The target is a DUF2501 domain-containing protein from Sphingobium.

Target sequence: MFRPILATSLILLAAGAGTAQLPSIVGMGADNAAGVLGYCVKNRLVDATSANAVLDKLNKKPGVKGSGAFKSGETGIIHAGKKDISLDSLKGDAKGKMCSMVLKQSASLL

Starting nanobody, numbered sequentially along the chain: QVQLQESGGGLVQAGGSLRLSCAASGSWHPWGYHGWYRQAPGKQREFVAISDEPWVVRAGSVKGRFTISRDNAKNTVYLQMNSLEPEDTAVYYCNVQNHLYSYWGQGTQVTVSA

All structures and outcomes here are predictions, and none rests on a measurement.

The first trial makes the binder substitutions Y33M in CDR1 and L100F in CDR3. Y33 hydrogen-bonds to the backbone of target S100 and M101 and lies against S100 and K104, while binder L100 has no lasting contact. The variant is predicted to bind far more avidly than the starting design, and both substitutions carry forward. M33 rests on target L103, F100 stays free, and binder W55 eases off target K104. A flexible, nonpolar side chain may suit L103, though neither substitution is tested alone.

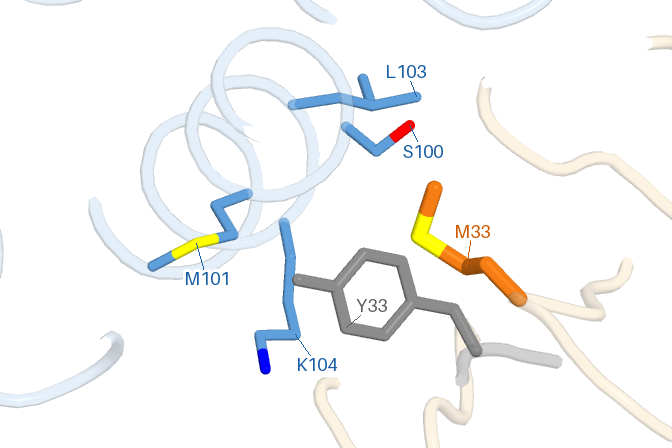
Y33M beside target S100, M101, L103 and K104, with the old side chain gray, the new one orange and target residues blue. Throughout, dashed lines are the polar contacts of just the one model drawn; the text goes by what most predictions agree on, which may be fewer bonds.

Trial 2 pairs W55S in CDR2 with S102N in CDR3. W55 grazes target K104, and S102 hydrogen-bonds to target D47. Against the best design so far, the computed outcome is strongly negative for binding. Both new residues hydrogen-bond to those same partners, but binder D52 loses its salt bridge to K104, a charge pairing that a neutral serine may not make up for.

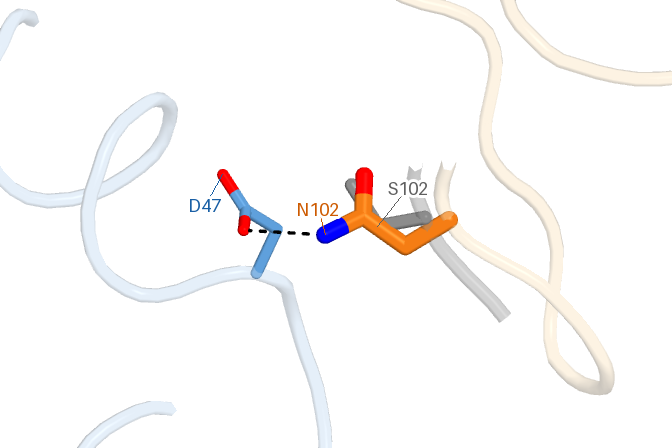
S102N beside target D47.

Trial 3 makes N98E and H99R in CDR3. N98 brushes target S100, while H99 sits against target D93, G96 and K97. Grafting the pair onto the best design so far greatly loosens its predicted grip. R99 forms a salt bridge with D93 but leaves G96, and E98 finds no steady partner. Shape may matter more here than an added charge pair.

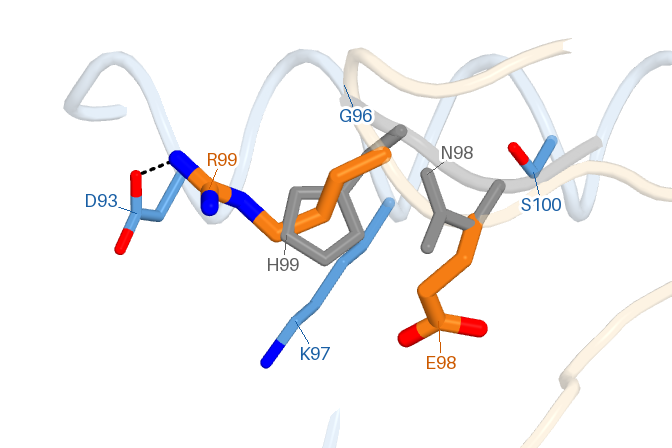
H99R and N98E with target D93, G96, K97 and S100.

Trial 4 introduces D52T and V57T in CDR2, where D52 pairs with target K104 and V57 contacts target A107 and S108. The modelled association deteriorates sharply. No reliable pose emerges, so there are no new contacts to read, but threonine's lack of charge opposite K104 is a plausible cause.

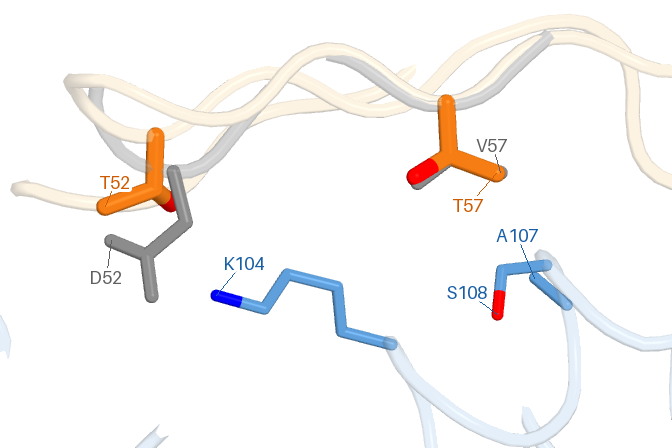
V57T and D52T laid onto the earlier design's pose, with target K104, A107 and S108.

Trial 5 combines W55F and N98D, replacing residues that only skim target K104 and S100, respectively. Next to the best design so far, this variant is predicted to bind much worse. F55 settles against K104 and D98 still skims S100, so the contacts do not explain the loss.

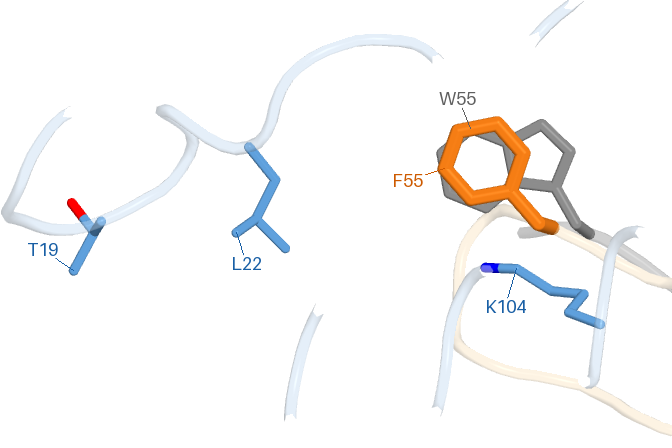
W55F with target T19, L22 and K104.

Trial 6 makes P54A in CDR2 along with S102L. P54 has no regular target partner, whereas S102 hydrogen-bonds to target D47. Carrying these, the modelled complex appears far less stable than the best design so far, and its pose is uncertain. Leucine's side chain cannot donate that hydrogen bond, and losing proline may also loosen CDR2.

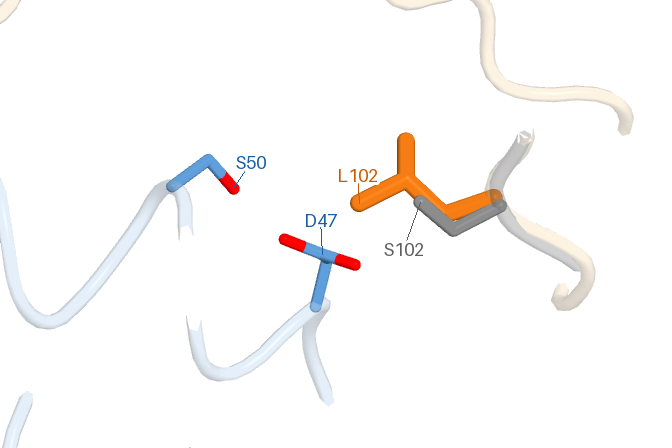
S102L laid onto the earlier design's pose, with target D47 and S50.

Trial 7 places Q97W and S102R in CDR3. Q97 hydrogen-bonds to target S50 and the backbone of target D47, the residue S102 also holds. The binder is expected to bind far less avidly than the best design so far. It cannot be placed with confidence, perhaps because two bulky side chains crowd this polar patch.

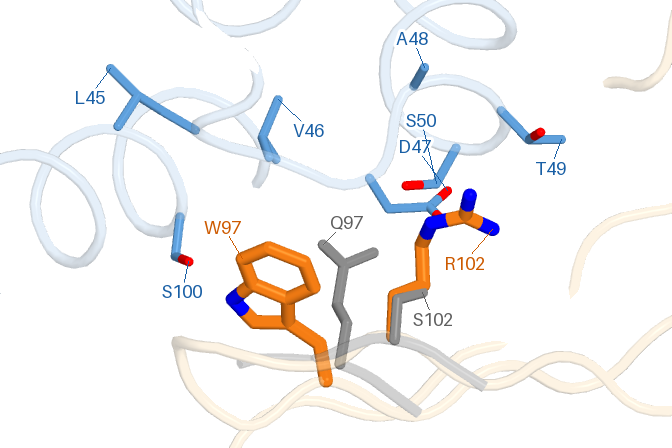
Q97W and S102R laid onto the earlier design's pose, with target L45 through S50.

Trial 8 tests M33S and H99W. M33 leans on target L103, and H99 on target D93, G96 and K97. The computed effect on binding is heavily negative, with no dependable pose. Serine may be too short to reach L103, or tryptophan too large for the histidine's place.

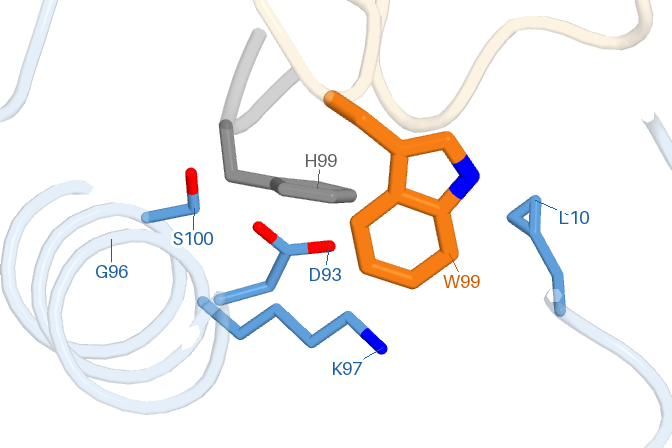
H99W laid onto the earlier design's pose, with target D93, G96 and K97.

Trial 9 makes I50N and D52R in CDR2. I50 lightly touches target A107, and D52 bridges to target K104. These substitutions greatly weaken the predicted grip and leave the pose unresolved. Arginine would put a positive charge opposite the lysine, making repulsion a likely contributor.

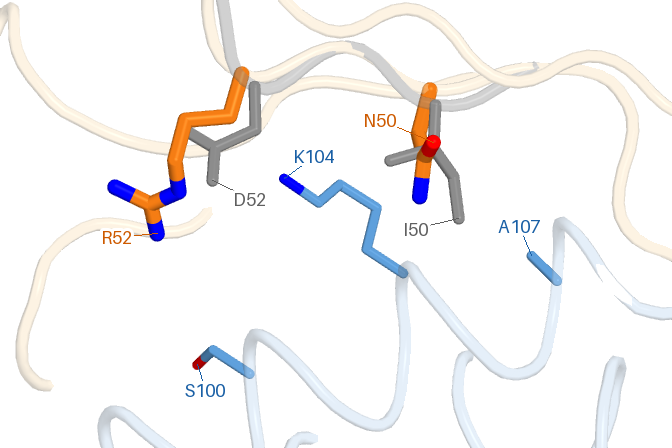
D52R and I50N laid onto the earlier design's pose, with target S100, K104 and A107.

Trial 10 introduces M33L and D52E at the residues facing target L103 and K104, respectively. The predicted association seems to hold, and the best design so far stays in place. L33 touches both target residues, and E52 keeps the salt bridge. Binder I50 and W55 gain contacts along target K104, A107 and S108, while binder V57 leaves S108. Preserving nonpolar character at 33 and negative charge at 52 probably accounts for the tolerance.

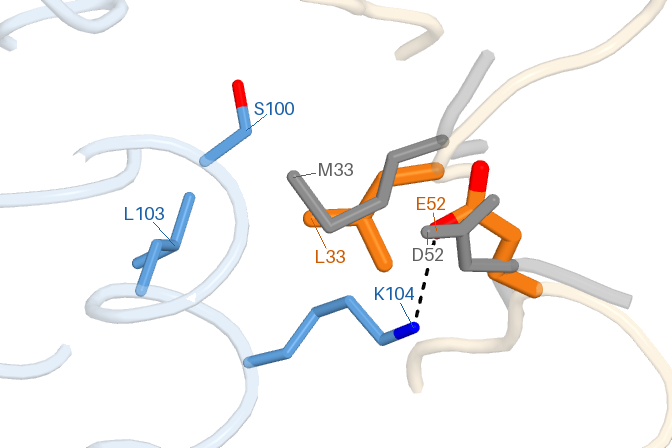
M33L and D52E with target S100, L103 and K104.

Trial 11 combines W55Q and V57L. W55 has only glancing contact with target K104, and V57 lies on target A107 and S108. Next to the best design so far, the variant is predicted to bind better, and both substitutions carry forward. Q55 hydrogen-bonds to K104, while L57 rests against K104 and S108. With the D52 salt bridge intact, the pair may suit both parts of the lysine, its charged tip and its hydrocarbon stem.

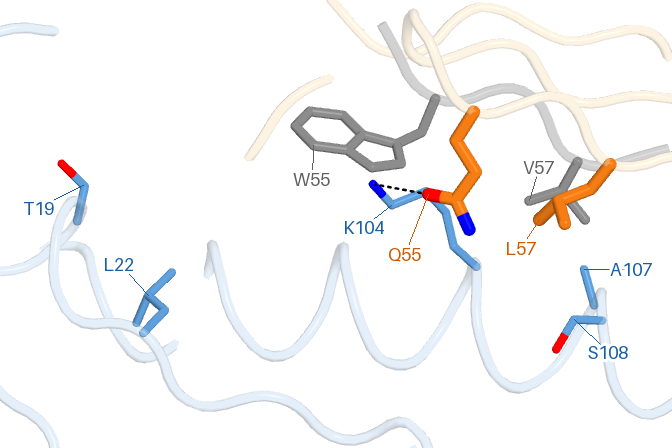
V57L and W55Q with target K104, A107 and S108.

Trial 12 pairs D52E with Q97M. D52 makes its salt bridge to target K104, and Q97 hydrogen-bonds to target S50. The modelled complex appears much less stable than the best design so far. E52 retains the bridge, M97 leaves S50 for target L103, and binder F100 meets target D93. Since D52E is tolerated in trial 10, suspicion falls on the lost S50 bond, although the neighbors of position 52 now differ.

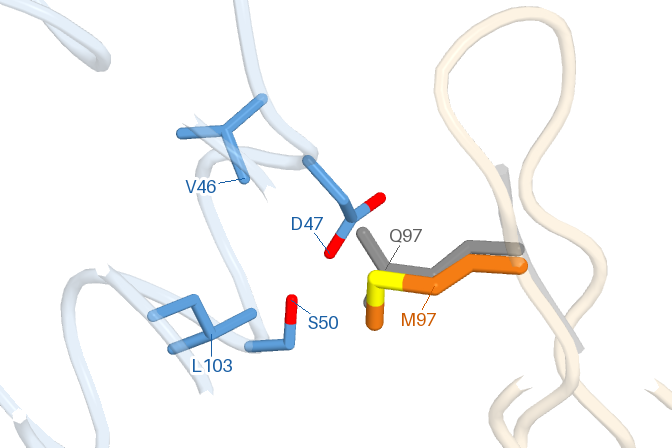
Q97M with target V46, D47, S50 and L103.

Trial 13 makes S27R in CDR1 and F100P in CDR3. S27 has no persistent contact, and F100 just reaches target D93. This binder is expected to bind about as avidly as the best design so far and is not adopted. Neither new residue engages the target, and binder H99 trades target D93 and K97 for target L45. Positions 27 and 100 seem to contribute little directly, and the histidine's bond to D93 looks replaceable.

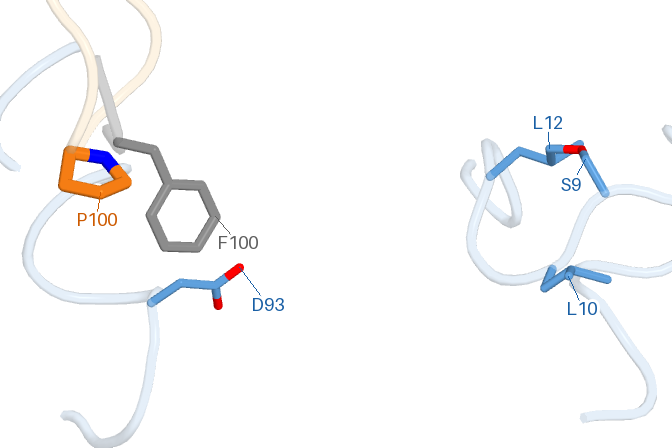
F100P with target S9, L10, L12 and D93.

Trial 14 tests Q55E and Q97S, whose glutamines hydrogen-bond to target K104 and S50, respectively. Computed against the best design so far, the result is strongly negative for binding. E55 forms a salt bridge with K104, but S97 has no stable contact. As in trial 12, the loss accompanies a broken bond to S50, suggesting that position 97 needs both reach and polarity.

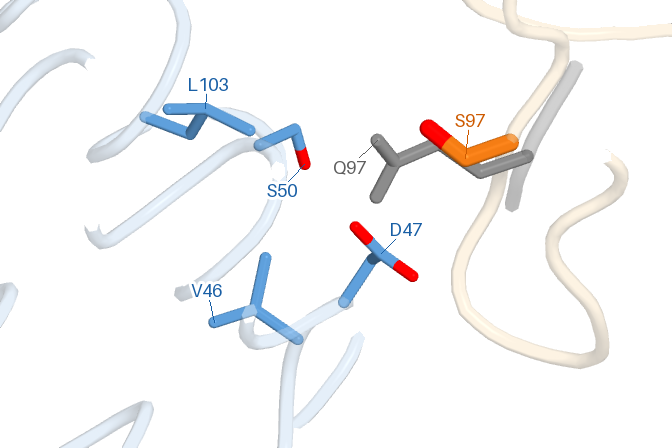
Q97S with target V46, D47, S50 and L103.

Trial 15 introduces N98Y and S102Y. N98 grazes target S100, and S102 bonds to target D47. Adding them to the best design so far loosens its modelled grip considerably. Y98 has no steady partner, and Y102 still touches D47 but bonds to the backbone of target V46 instead. Among other shifts, binder F100 replaces H99 against target G96. The large rings may rearrange CDR3 at a cost the new contacts do not repay.

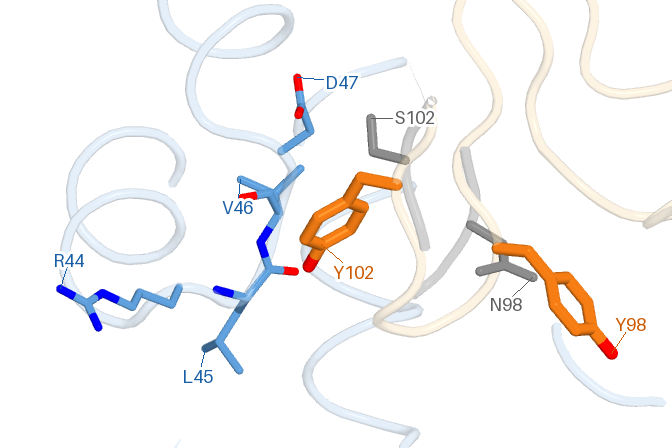
S102Y and N98Y with target R44, L45, V46 and D47.

Trial 16 combines M33R with Y101D in CDR3. M33 lies against target L103 and K104, while Y101 makes no sustained contact. The predicted association deteriorates greatly, and no trustworthy pose remains. Arginine would bring positive charge beside a leucine and a lysine, a likely mismatch, though Y101D could also disturb its loop.

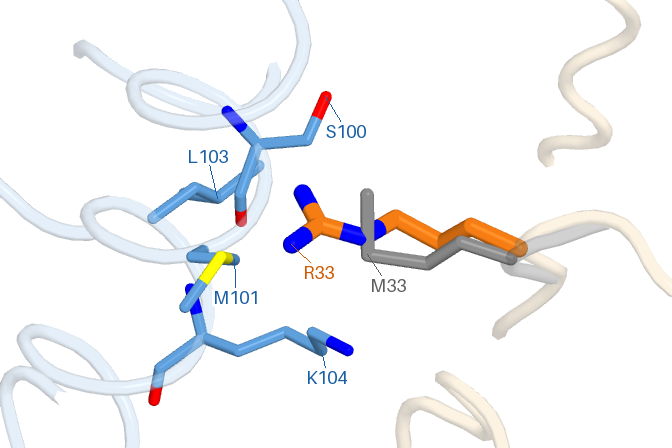
M33R laid onto the earlier design's pose, with target S100, M101, L103 and K104.

Trial 17 makes H99S and F100D. H99 hydrogen-bonds to target D93 and covers target G96 and K97, while F100 brushes D93. Compared with the best design so far, the variant is predicted to bind far worse. The pose shifts, S99 keeps only G96, and D100 has no lasting contact. Losing the histidine ring and placing an acid near D93 may both contribute.

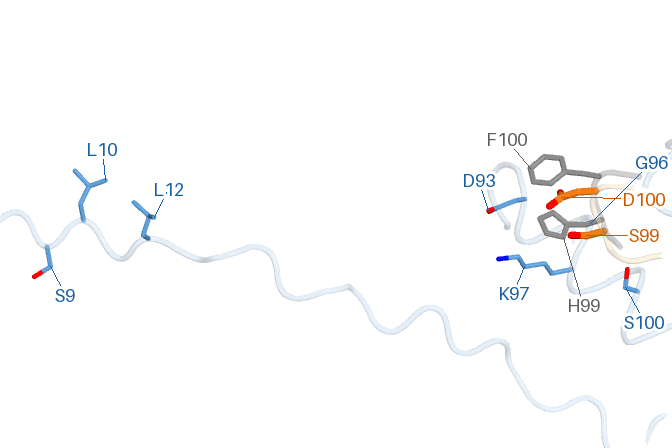
H99S and F100D with target D93, G96, K97 and S100.

Trial 18 pairs Y101F with S102V. Y101 has no regular partner, and S102 hydrogen-bonds to target D47. The computed complex appears less stable than the best design so far. F101 remains unengaged, and V102 touches D47 without bonding to it. The missing serine hydroxyl is a likely cost, and valine's modest size may explain why the drop is milder than in other trials at 102.

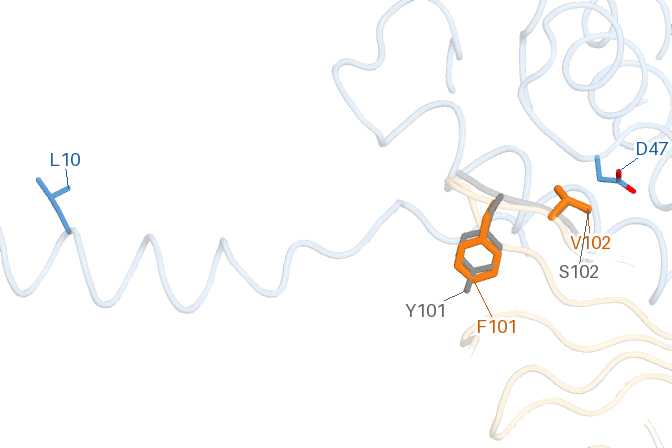
S102V and Y101F with target L10 and D47.

Trial 19 places N95Y and H99D in CDR3. N95 skims target D47, and H99 engages target D93, G96 and K97. The binder is expected to bind much less avidly than the best design so far, and its placement is uncertain. D99 could repel D93, and the tyrosine's bulk may add strain.

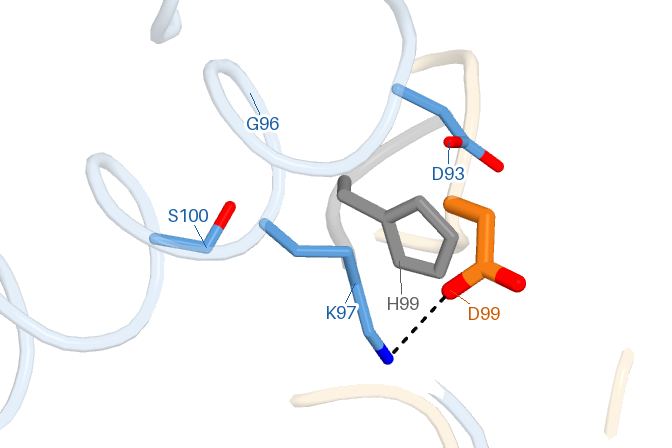
H99D laid onto the earlier design's pose, with target D93, G96, K97 and S100.

The best design overall comes from trial 11 and carries Y33M, W55Q, V57L and L100F. It is predicted to bind far better than the starting nanobody, with a confidently modelled interface.

Final sequence: QVQLQESGGGLVQAGGSLRLSCAASGSWHPWGMHGWYRQAPGKQREFVAISDEPQVLRAGSVKGRFTISRDNAKNTVYLQMNSLEPEDTAVYYCNVQNHFYSYWGQGTQVTVSA

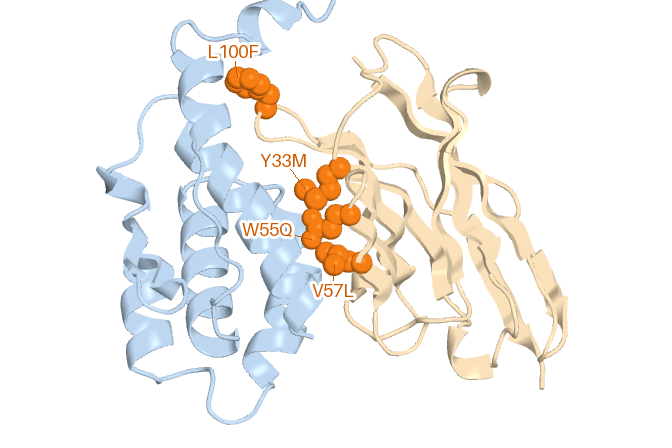
The whole final complex, with the target pale blue, the binder pale orange and side chains that differ from the start as orange spheres.

The predictions favor a binder that surrounds target L103 and K104 with complementary chemistry: methionine or leucine at 33, an acid at 52, and glutamine at 55 together with leucine at 57. In CDR3 they favor keeping Q97 for its hydrogen bond to target S50, the small, polar S102 for target D47, and H99 against target D93, G96 and K97. Binder positions 27 and 100 appear more permissive, although the variant with an acid at 100 fares poorly.

The framework supplies the rest of the modelled interface, through residues these trials leave unchanged. Binder Y37, R45 and W104 contact the target stretch from D47 to A53, binder F47 lies on target V54 and A107, and binder E46 forms a salt bridge with target K57.

The predictions disfavor arginine at 33 or 52, removing the acid at 52, and replacing binder Q97, N98, H99 or S102 with any of the residues tried, even when a new salt bridge or hydrogen bond appears. Because every trial changes two residues, each preference at a single position remains an inference.